The binder covers a largely helical face of ribosomal protein S11 from Nemaliophycidae, where tyrosines and aliphatic side chains form a hydrophobic patch bordered by lysines. The binder itself is a helical miniprotein of 88 residues.

Target sequence, which may be one domain of the protein: MQFQNKKIGVVFVLFTANNTFYSLTNFKGEVLFSISAGSQRTKNLKKIVSSTIYITVLKLAKYLQVKKFTHIHVKMKGLSKTKKLIIKAFYYVGLEVLTLQDITSFPHNGCRKKGVRRI

Starting binder: SDEDAERLYRWIARDPVNGRLLNQILDFLREEAAKYGISEDDVRLIRTVVIAAAGINLMQGRTMEEIYDQMLEIIREAVQVIRELANQ

Predicted structure:
């Protein structure tokens, strides 16, 4: 008999030019929940640290709480100035992050650096 | 966690002006939560988000005066999000 001691999810954060996408999956890779959040490219002073980040983290935290997830792995892809802010927000809201992985591939170049075309 | 949020709250409140403004913001949360019947657990969650947002903004060099209205807006939106999730 197995009682739930830990329930672990995987949170993906994808940064694009216009949006940040968040998704929660189980170990099988099934998407249980996803959100998109507007970009941080505001040119006015009303967007002092995007409130969108904190509302998104709230939604994620609430969903994890309702589904009784205890721990998460976080995988981030893309480049954004907001990575550290999001990590801090996860921390302060009390999400138990087991691992934090940047899965952004090698920047630019679809080509190999060595032996181009050879193989 | 509640402990991390409480530690951050105390850091903010070392400045009496920042502490007073943060307490006014948190009073607004209590008023909105009472108006819409938000559960204690959900109020606690919104509170940690608000404290985190305020603390991170202060660490980035903003003042509580600069962010005050934005914090109130975060609370309004957070309450709406919680209400929407309850109606799903």
């Amino acid at each position: 008999m197995q009682f739930q001691n830990k329930k672990i999810g995987v949170v993906f954060v994808l940064f694009t030019a216009n949006n940040t996408f968040y998704s929660l999956t189980n170990f099988k890779g099934e998407v249980l929940f996803s959100i998109s959040a507007g970009s941080q490219r505001t040119k006015n002073l009303k967007k002092i640290v995007s409130s969108t980040i904190y509302i998104t983290v709230l939604k994620l935290a609430k969903y994890l709480q309702v589904k009784k997830f205890t721990h998460i792995h976080v995988k981030m892809k893309g480049l954004s100035k907001t990575k550290k802010l999001i990590i801090k927000a996860f921390y302060y809201v009390g999400l138990e992050v087991l691992t934090l992985q940047d899965i952004t591939s090698f920047p630019h170049n679809g080509c190999r650096k060595k032996g181009v075309r050879r193989i | 966690s509640d402990e991390d949020a409480e530690r951050l709250y105390r850091w903010i409140a070392r400045d009496p002006v920042n502490g007073r403004l943060l307490n006014q913001i948190l009073d607004f949360l209590r008023e909105e939560a009472a108006k819409y019947g938000i559960s204690e657990d959900d109020v606690r969650l919104i509170r940690t988000v608000v404290i985190a947002a305020a603390g991170i903004n202060l660490m980035q060099g903003r003042t509580m005066e600069e962010i005050y209205d934005q914090m109130l807006e975060i609370i309004r939106e957070a309450v709406q999000v919680i209400r929407e999730l309850a109606n799903q």

Nothing here is measured; every structure and outcome is a computational prediction. Each mutant is made from the parent, meaning the best design so far, and compared with it. Target residues are always labelled as such, and all others belong to the binder.

## A53→T + Q70→F

A53, on helix 3, rests against target Y54, while Q70, on helix 4, hydrogen-bonds to the backbone of target V49. In this mutant, interaction with the target is predicted to be strongly disfavoured.

No reliable bound arrangement emerges. Threonine may crowd a close contact, and phenylalanine cannot make glutamine's hydrogen bond, but their effects cannot be separated here.

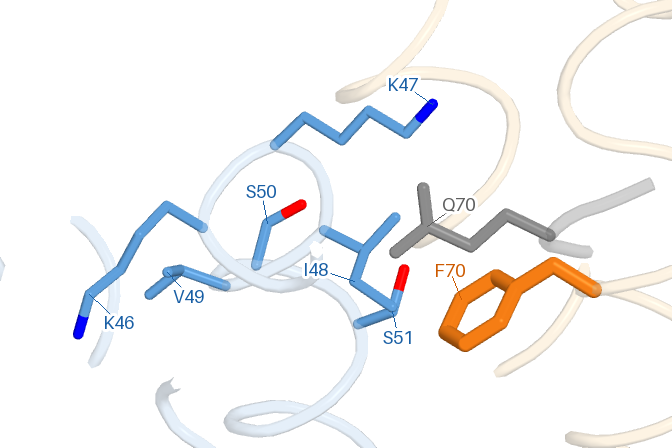
Q70→F, with the old side chain in grey, the new one in orange and target residues K46 to S51 in blue. Here and below, any dashes link polar atoms that lie close in one sampled model; a bond that most other predictions lack is treated as absent in the text.

## L8→I + M59→F

L8, on helix 1, lies against target Y92, and M59, on helix 3, grazes target K88 and Y92. With these changes, computed binding comes out much weaker than for the parent.

The binder cannot be placed with confidence. Either branching near the backbone at position 8 or a rigid ring at position 59 could disturb the fit around the tyrosine.

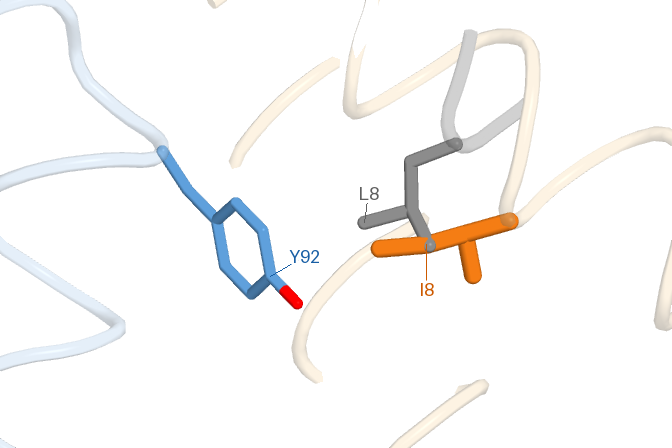
L8→I beside target Y92.

## M59→W

M59, with its light touch on target K88 and Y92, now changes alone. Modelled binding drops sharply.

Tryptophan finds no lasting contact. Nearby I56 leaves target Y92 for target L85, and S1 gains backbone hydrogen bonds to target Y91 and Y92. The large ring may unsettle its neighbours while adding no packing of its own.

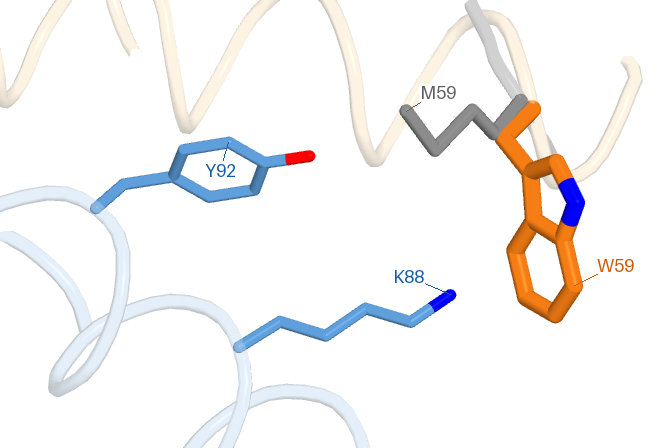
M59→W near target K88 and Y92.

## I82→Y

I82, late in helix 4, leans on target K62. With tyrosine here, the interaction is expected to be heavily disfavoured.

Y82 touches target L58 and K62 and hydrogen-bonds to the backbone of that leucine. However, L45 loses target L58, A61 and K62, moving onto target V93. The ring seems to displace an established contact, which a new hydrogen bond need not repay.

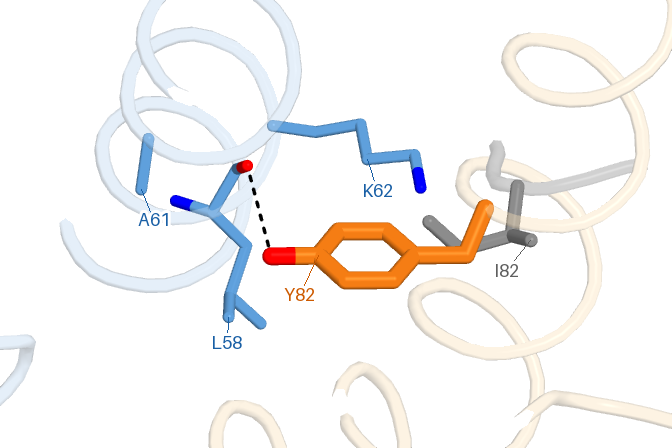
I82→Y with target L58, A61 and K62.

## L45→F

L45, on helix 3, nestles among target L58, A61 and K62. With phenylalanine, predicted binding comes out far weaker than for the parent.

There is no dependable pose to inspect. Both residues are hydrophobic, so the likely problem is the size and flatness of the ring.

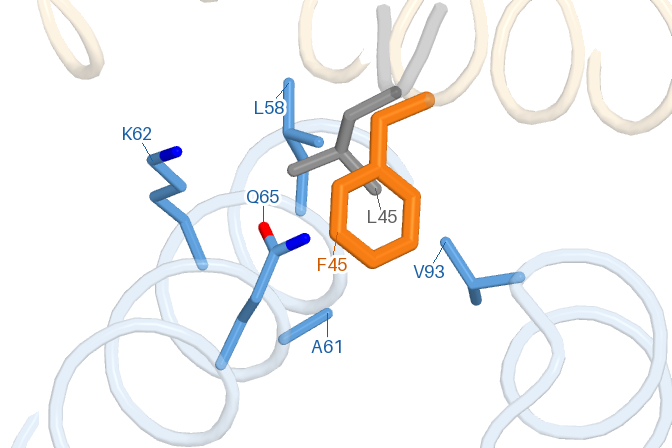
L45→F among target L58, A61, K62, Q65 and V93.

## T48→R + E77→P

T48, on helix 3, only brushes target V93, and E77, on helix 4, sits against target I55. Binding rises greatly, according to the model, and this mutant becomes the parent.

R48 lies along target V93 and hydrogen-bonds to its backbone, while P77 keeps the contact with target I55. I46 also gains packing with target L58, and Q70 with target V49. Arginine's reach may help, as may removing a charge beside a hydrophobic residue, but neither change can be credited alone.

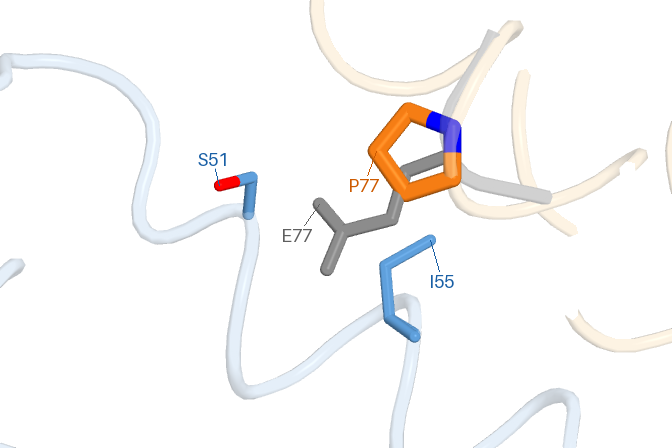
E77→P beside target S51 and I55.

## L8→V

In the new parent, L8 still meets target Y92. With valine in its place, the predicted interaction is strongly disfavoured.

V8 hardly reaches the ring. Other contacts rearrange: A52 gains target Y92, but L45 loses target A61 and K62, and R48 stops packing against target V93. Leucine's length probably helps seat the binder.

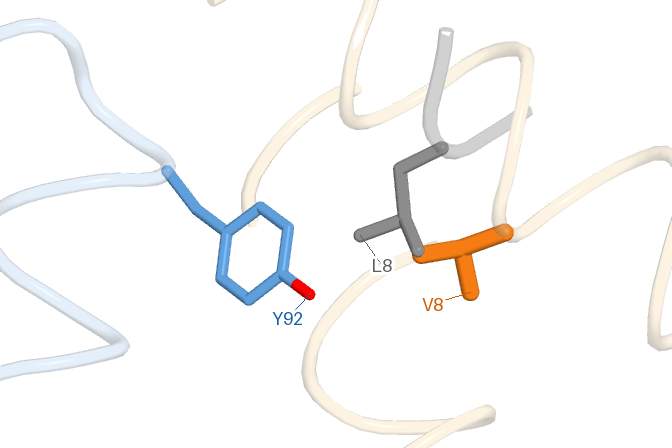
L8→V beside target Y92.

## L45→F on the new parent

The leucine touching target L58, A61 and K62 is replaced with R48 and P77 now present. Computed binding comes out much weaker than for the parent.

Again the complex is too uncertain to interpret. The same result in two backgrounds suggests that this site has little room for a ring.

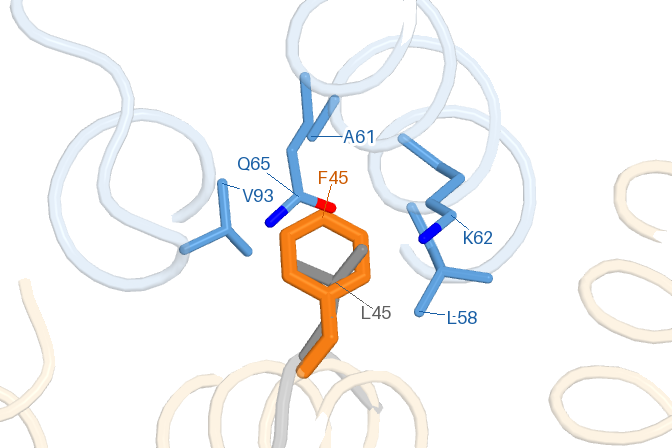
L45→F with target L58, A61, K62, Q65 and V93.

## A53→T

A53, whose methyl group meets target Y54, now changes on its own. Modelled binding drops.

T53 contacts target S51 instead. Although A52 picks up target Y54, contacts slip along helix 3: L45 loses target A61, V49 loses target V93, and I56 loses target A89. Alanine's small size probably lets the helix lie close.

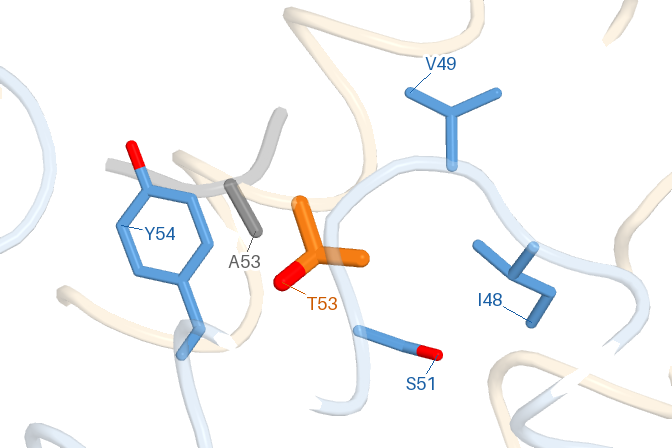
A53→T near target I48, V49, S51 and Y54.

## I82→M

In this parent, I82 touches target L58 and K62. With methionine, the interaction is predicted to be essentially unaffected, and the parent is kept.

M82 holds the same contacts, and A52 gains target Y92. A flexible, nonpolar chain apparently fits where tyrosine does not.

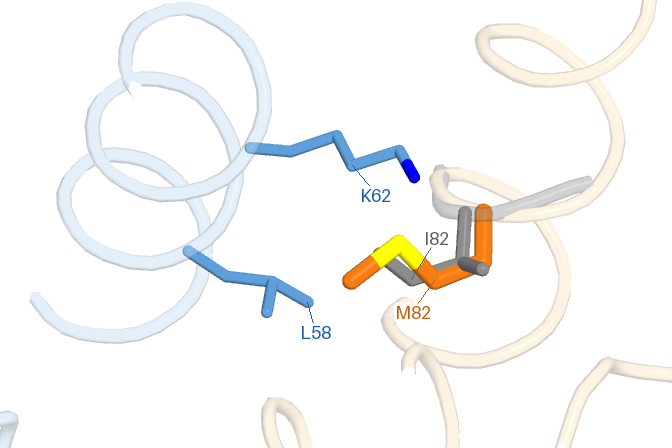
I82→M beside target L58 and K62.

## I56→V + N57→H

On helix 3, I56 presses against target K88, A89 and Y92, while N57 skims target I48, V49 and Y54. With both changed, predicted binding comes out far weaker than for the parent.

V56 contacts target L85 and K88, giving up target A89 and Y92, and H57 merely grazes target S50. R62 also loses target I48. Valine's shorter reach is a plausible cause, though histidine may contribute.

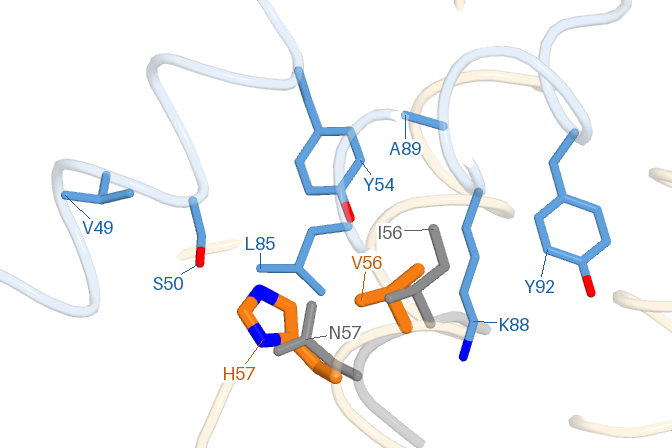
I56→V + N57→H with target V49, S50, Y54, L85, K88, A89 and Y92.

## M59→E + Q70→E

Here M59 rests on target Y92. Q70 lies along target K47, I48 and V49, hydrogen-bonding to the backbone at target I48 and V49. Modelled binding holds about steady, so the parent stays.

E59 forms a salt bridge with target K88, whereas E70 loses the hydrogen bonds, as expected of a carboxylate with no hydrogen to donate. A gain may offset a loss, or both may matter little.

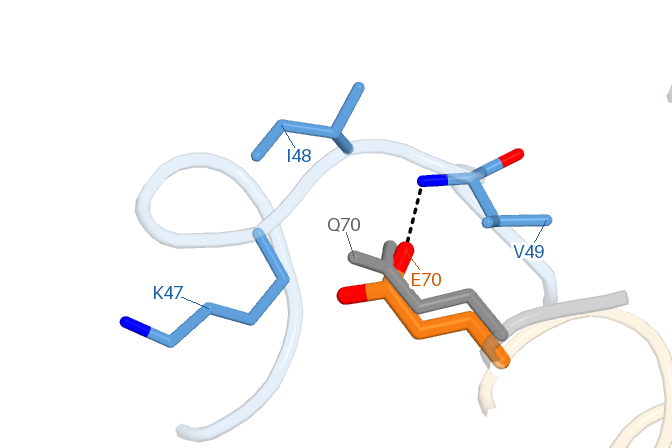
Q70→E beside target K47, I48 and V49.

## Q60→I + Q70→M

Q60, on helix 3, just reaches target L85, and Q70 hydrogen-bonds to the backbone of target I48 and V49. In this mutant, the computed interaction is heavily disfavoured.

I60 remains marginal, and M70 settles on target S50 without those bonds. D4 also loses its hydrogen bond to target Y91. A nonpolar residue may suit the exposed backbone poorly, although the change at position 60 could share the blame.

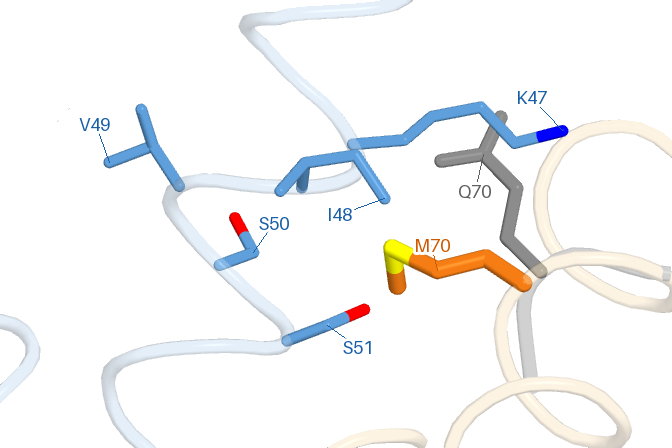
Q70→M alongside target residues K47 to S51.

## P77→Q

P77 sits within helix 4, touching target I55. With glutamine, predicted binding comes out stronger than for the parent, and the change is carried forward alongside R48.

Q77 keeps the same contact. Elsewhere, D4 moves from target Y91 to target Y92, Q60 closes onto target L85, and Q70 hydrogen-bonds to the backbone of target K47. Proline lacks the backbone NH used in helical hydrogen bonding, so the gain may reflect a more regular helix. A successful pair of changes can thus include one that is not ideal.

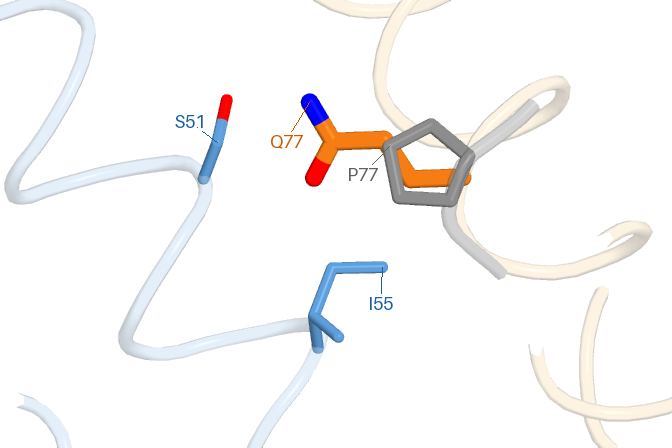
P77→Q beside target S51 and I55.

## L8→I + Q77→Y

L8 contacts target Y92, and Q77 contacts target I55. Binding drops steeply, according to the model.

Both contacts survive, and Y77 adds a hydrogen bond to target Q40. But the binder shifts, and L45 loses target A61 and K62. That repositioning probably costs more than the new bond gains, and either change might drive it.

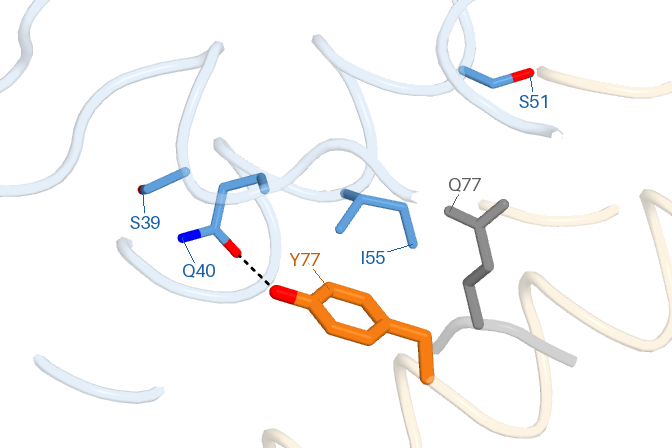
Q77→Y with target S39, Q40, S51 and I55.

## A5→V + I82→R

A5, on helix 1, lightly touches target Y92, while I82 lies against target K62. With this pair, the interaction is expected to be strongly disfavoured.

The prediction yields no trustworthy placement. Arginine could repel the target lysine, or valine could crowd the target tyrosine, but there are no reliable contacts to check either idea.

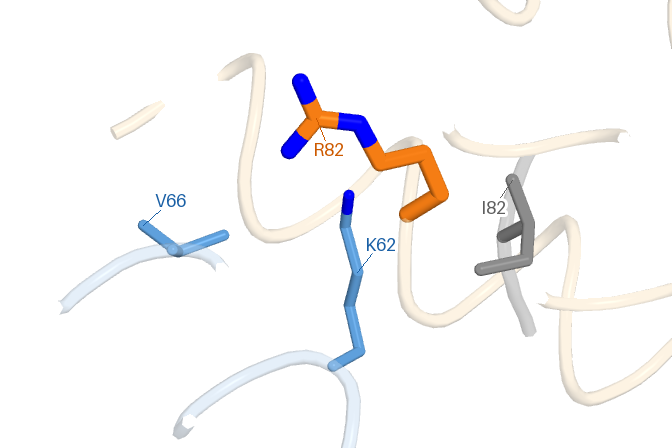
I82→R near target K62 and V66.

## Q70→M + V81→A

On helix 4, Q70 hydrogen-bonds to the backbone of target K47, and V81 leans on target K59. With these changes, computed binding comes out much weaker than for the parent.

M70 only brushes target S51, A81 still reaches target K59, and Q60 loses target L85. The missing hydrogen bond and alanine's smaller packing surface are both plausible costs.

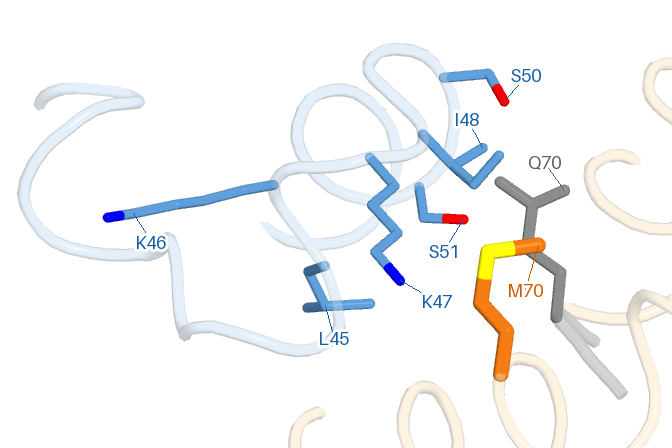
Q70→M near target L45, K46, K47, I48, S50 and S51.

## What the predictions favour

The best design overall carries T48→R + E77→Q relative to the start, and its predicted binding is far stronger.

Final binder: SDEDAERLYRWIARDPVNGRLLNQILDFLREEAAKYGISEDDVRLIRRVVIAAAGINLMQGRTMEEIYDQMLEIIRQAVQVIRELANQ

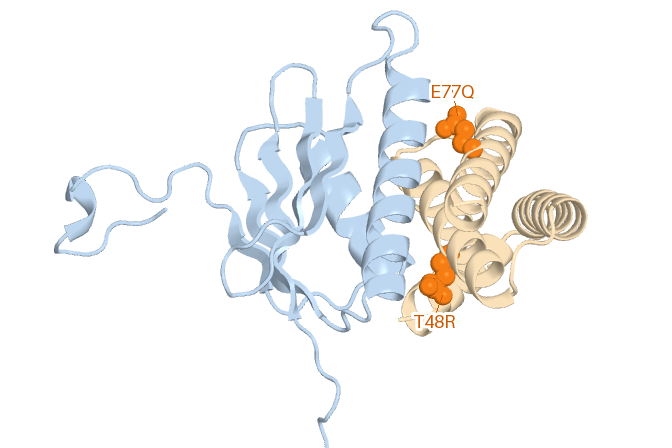
The whole final complex, with the target in pale blue, the binder in pale orange and the side chains that differ from the start as orange spheres.

The predictions favour a closely fitted aliphatic face on helix 3. L45 sits among target L58, A61 and K62, while V49, A52, A53 and I56 cover the patch around target Y54 and Y92, joined by L8 from helix 1. Single changes support leucine at positions 8 and 45 and alanine at 53. The case for isoleucine at 56 rests on a paired change.

Around this core, the favoured design uses long polar side chains. R48 and Q70 hydrogen-bond to the target backbone, although neither position is tested alone, and glutamate at 70 is tolerated alongside E59. At position 77, glutamine is preferred to proline, and position 82 accepts isoleucine or methionine.

The predictions argue against aromatic bulk at positions 45, 59 and 82, against shortening L8 and against enlarging A53. Less directly, they also discourage nonpolar residues at position 70. Above all, they disfavour gaining a hydrogen bond at the edge at the expense of the packing around L45.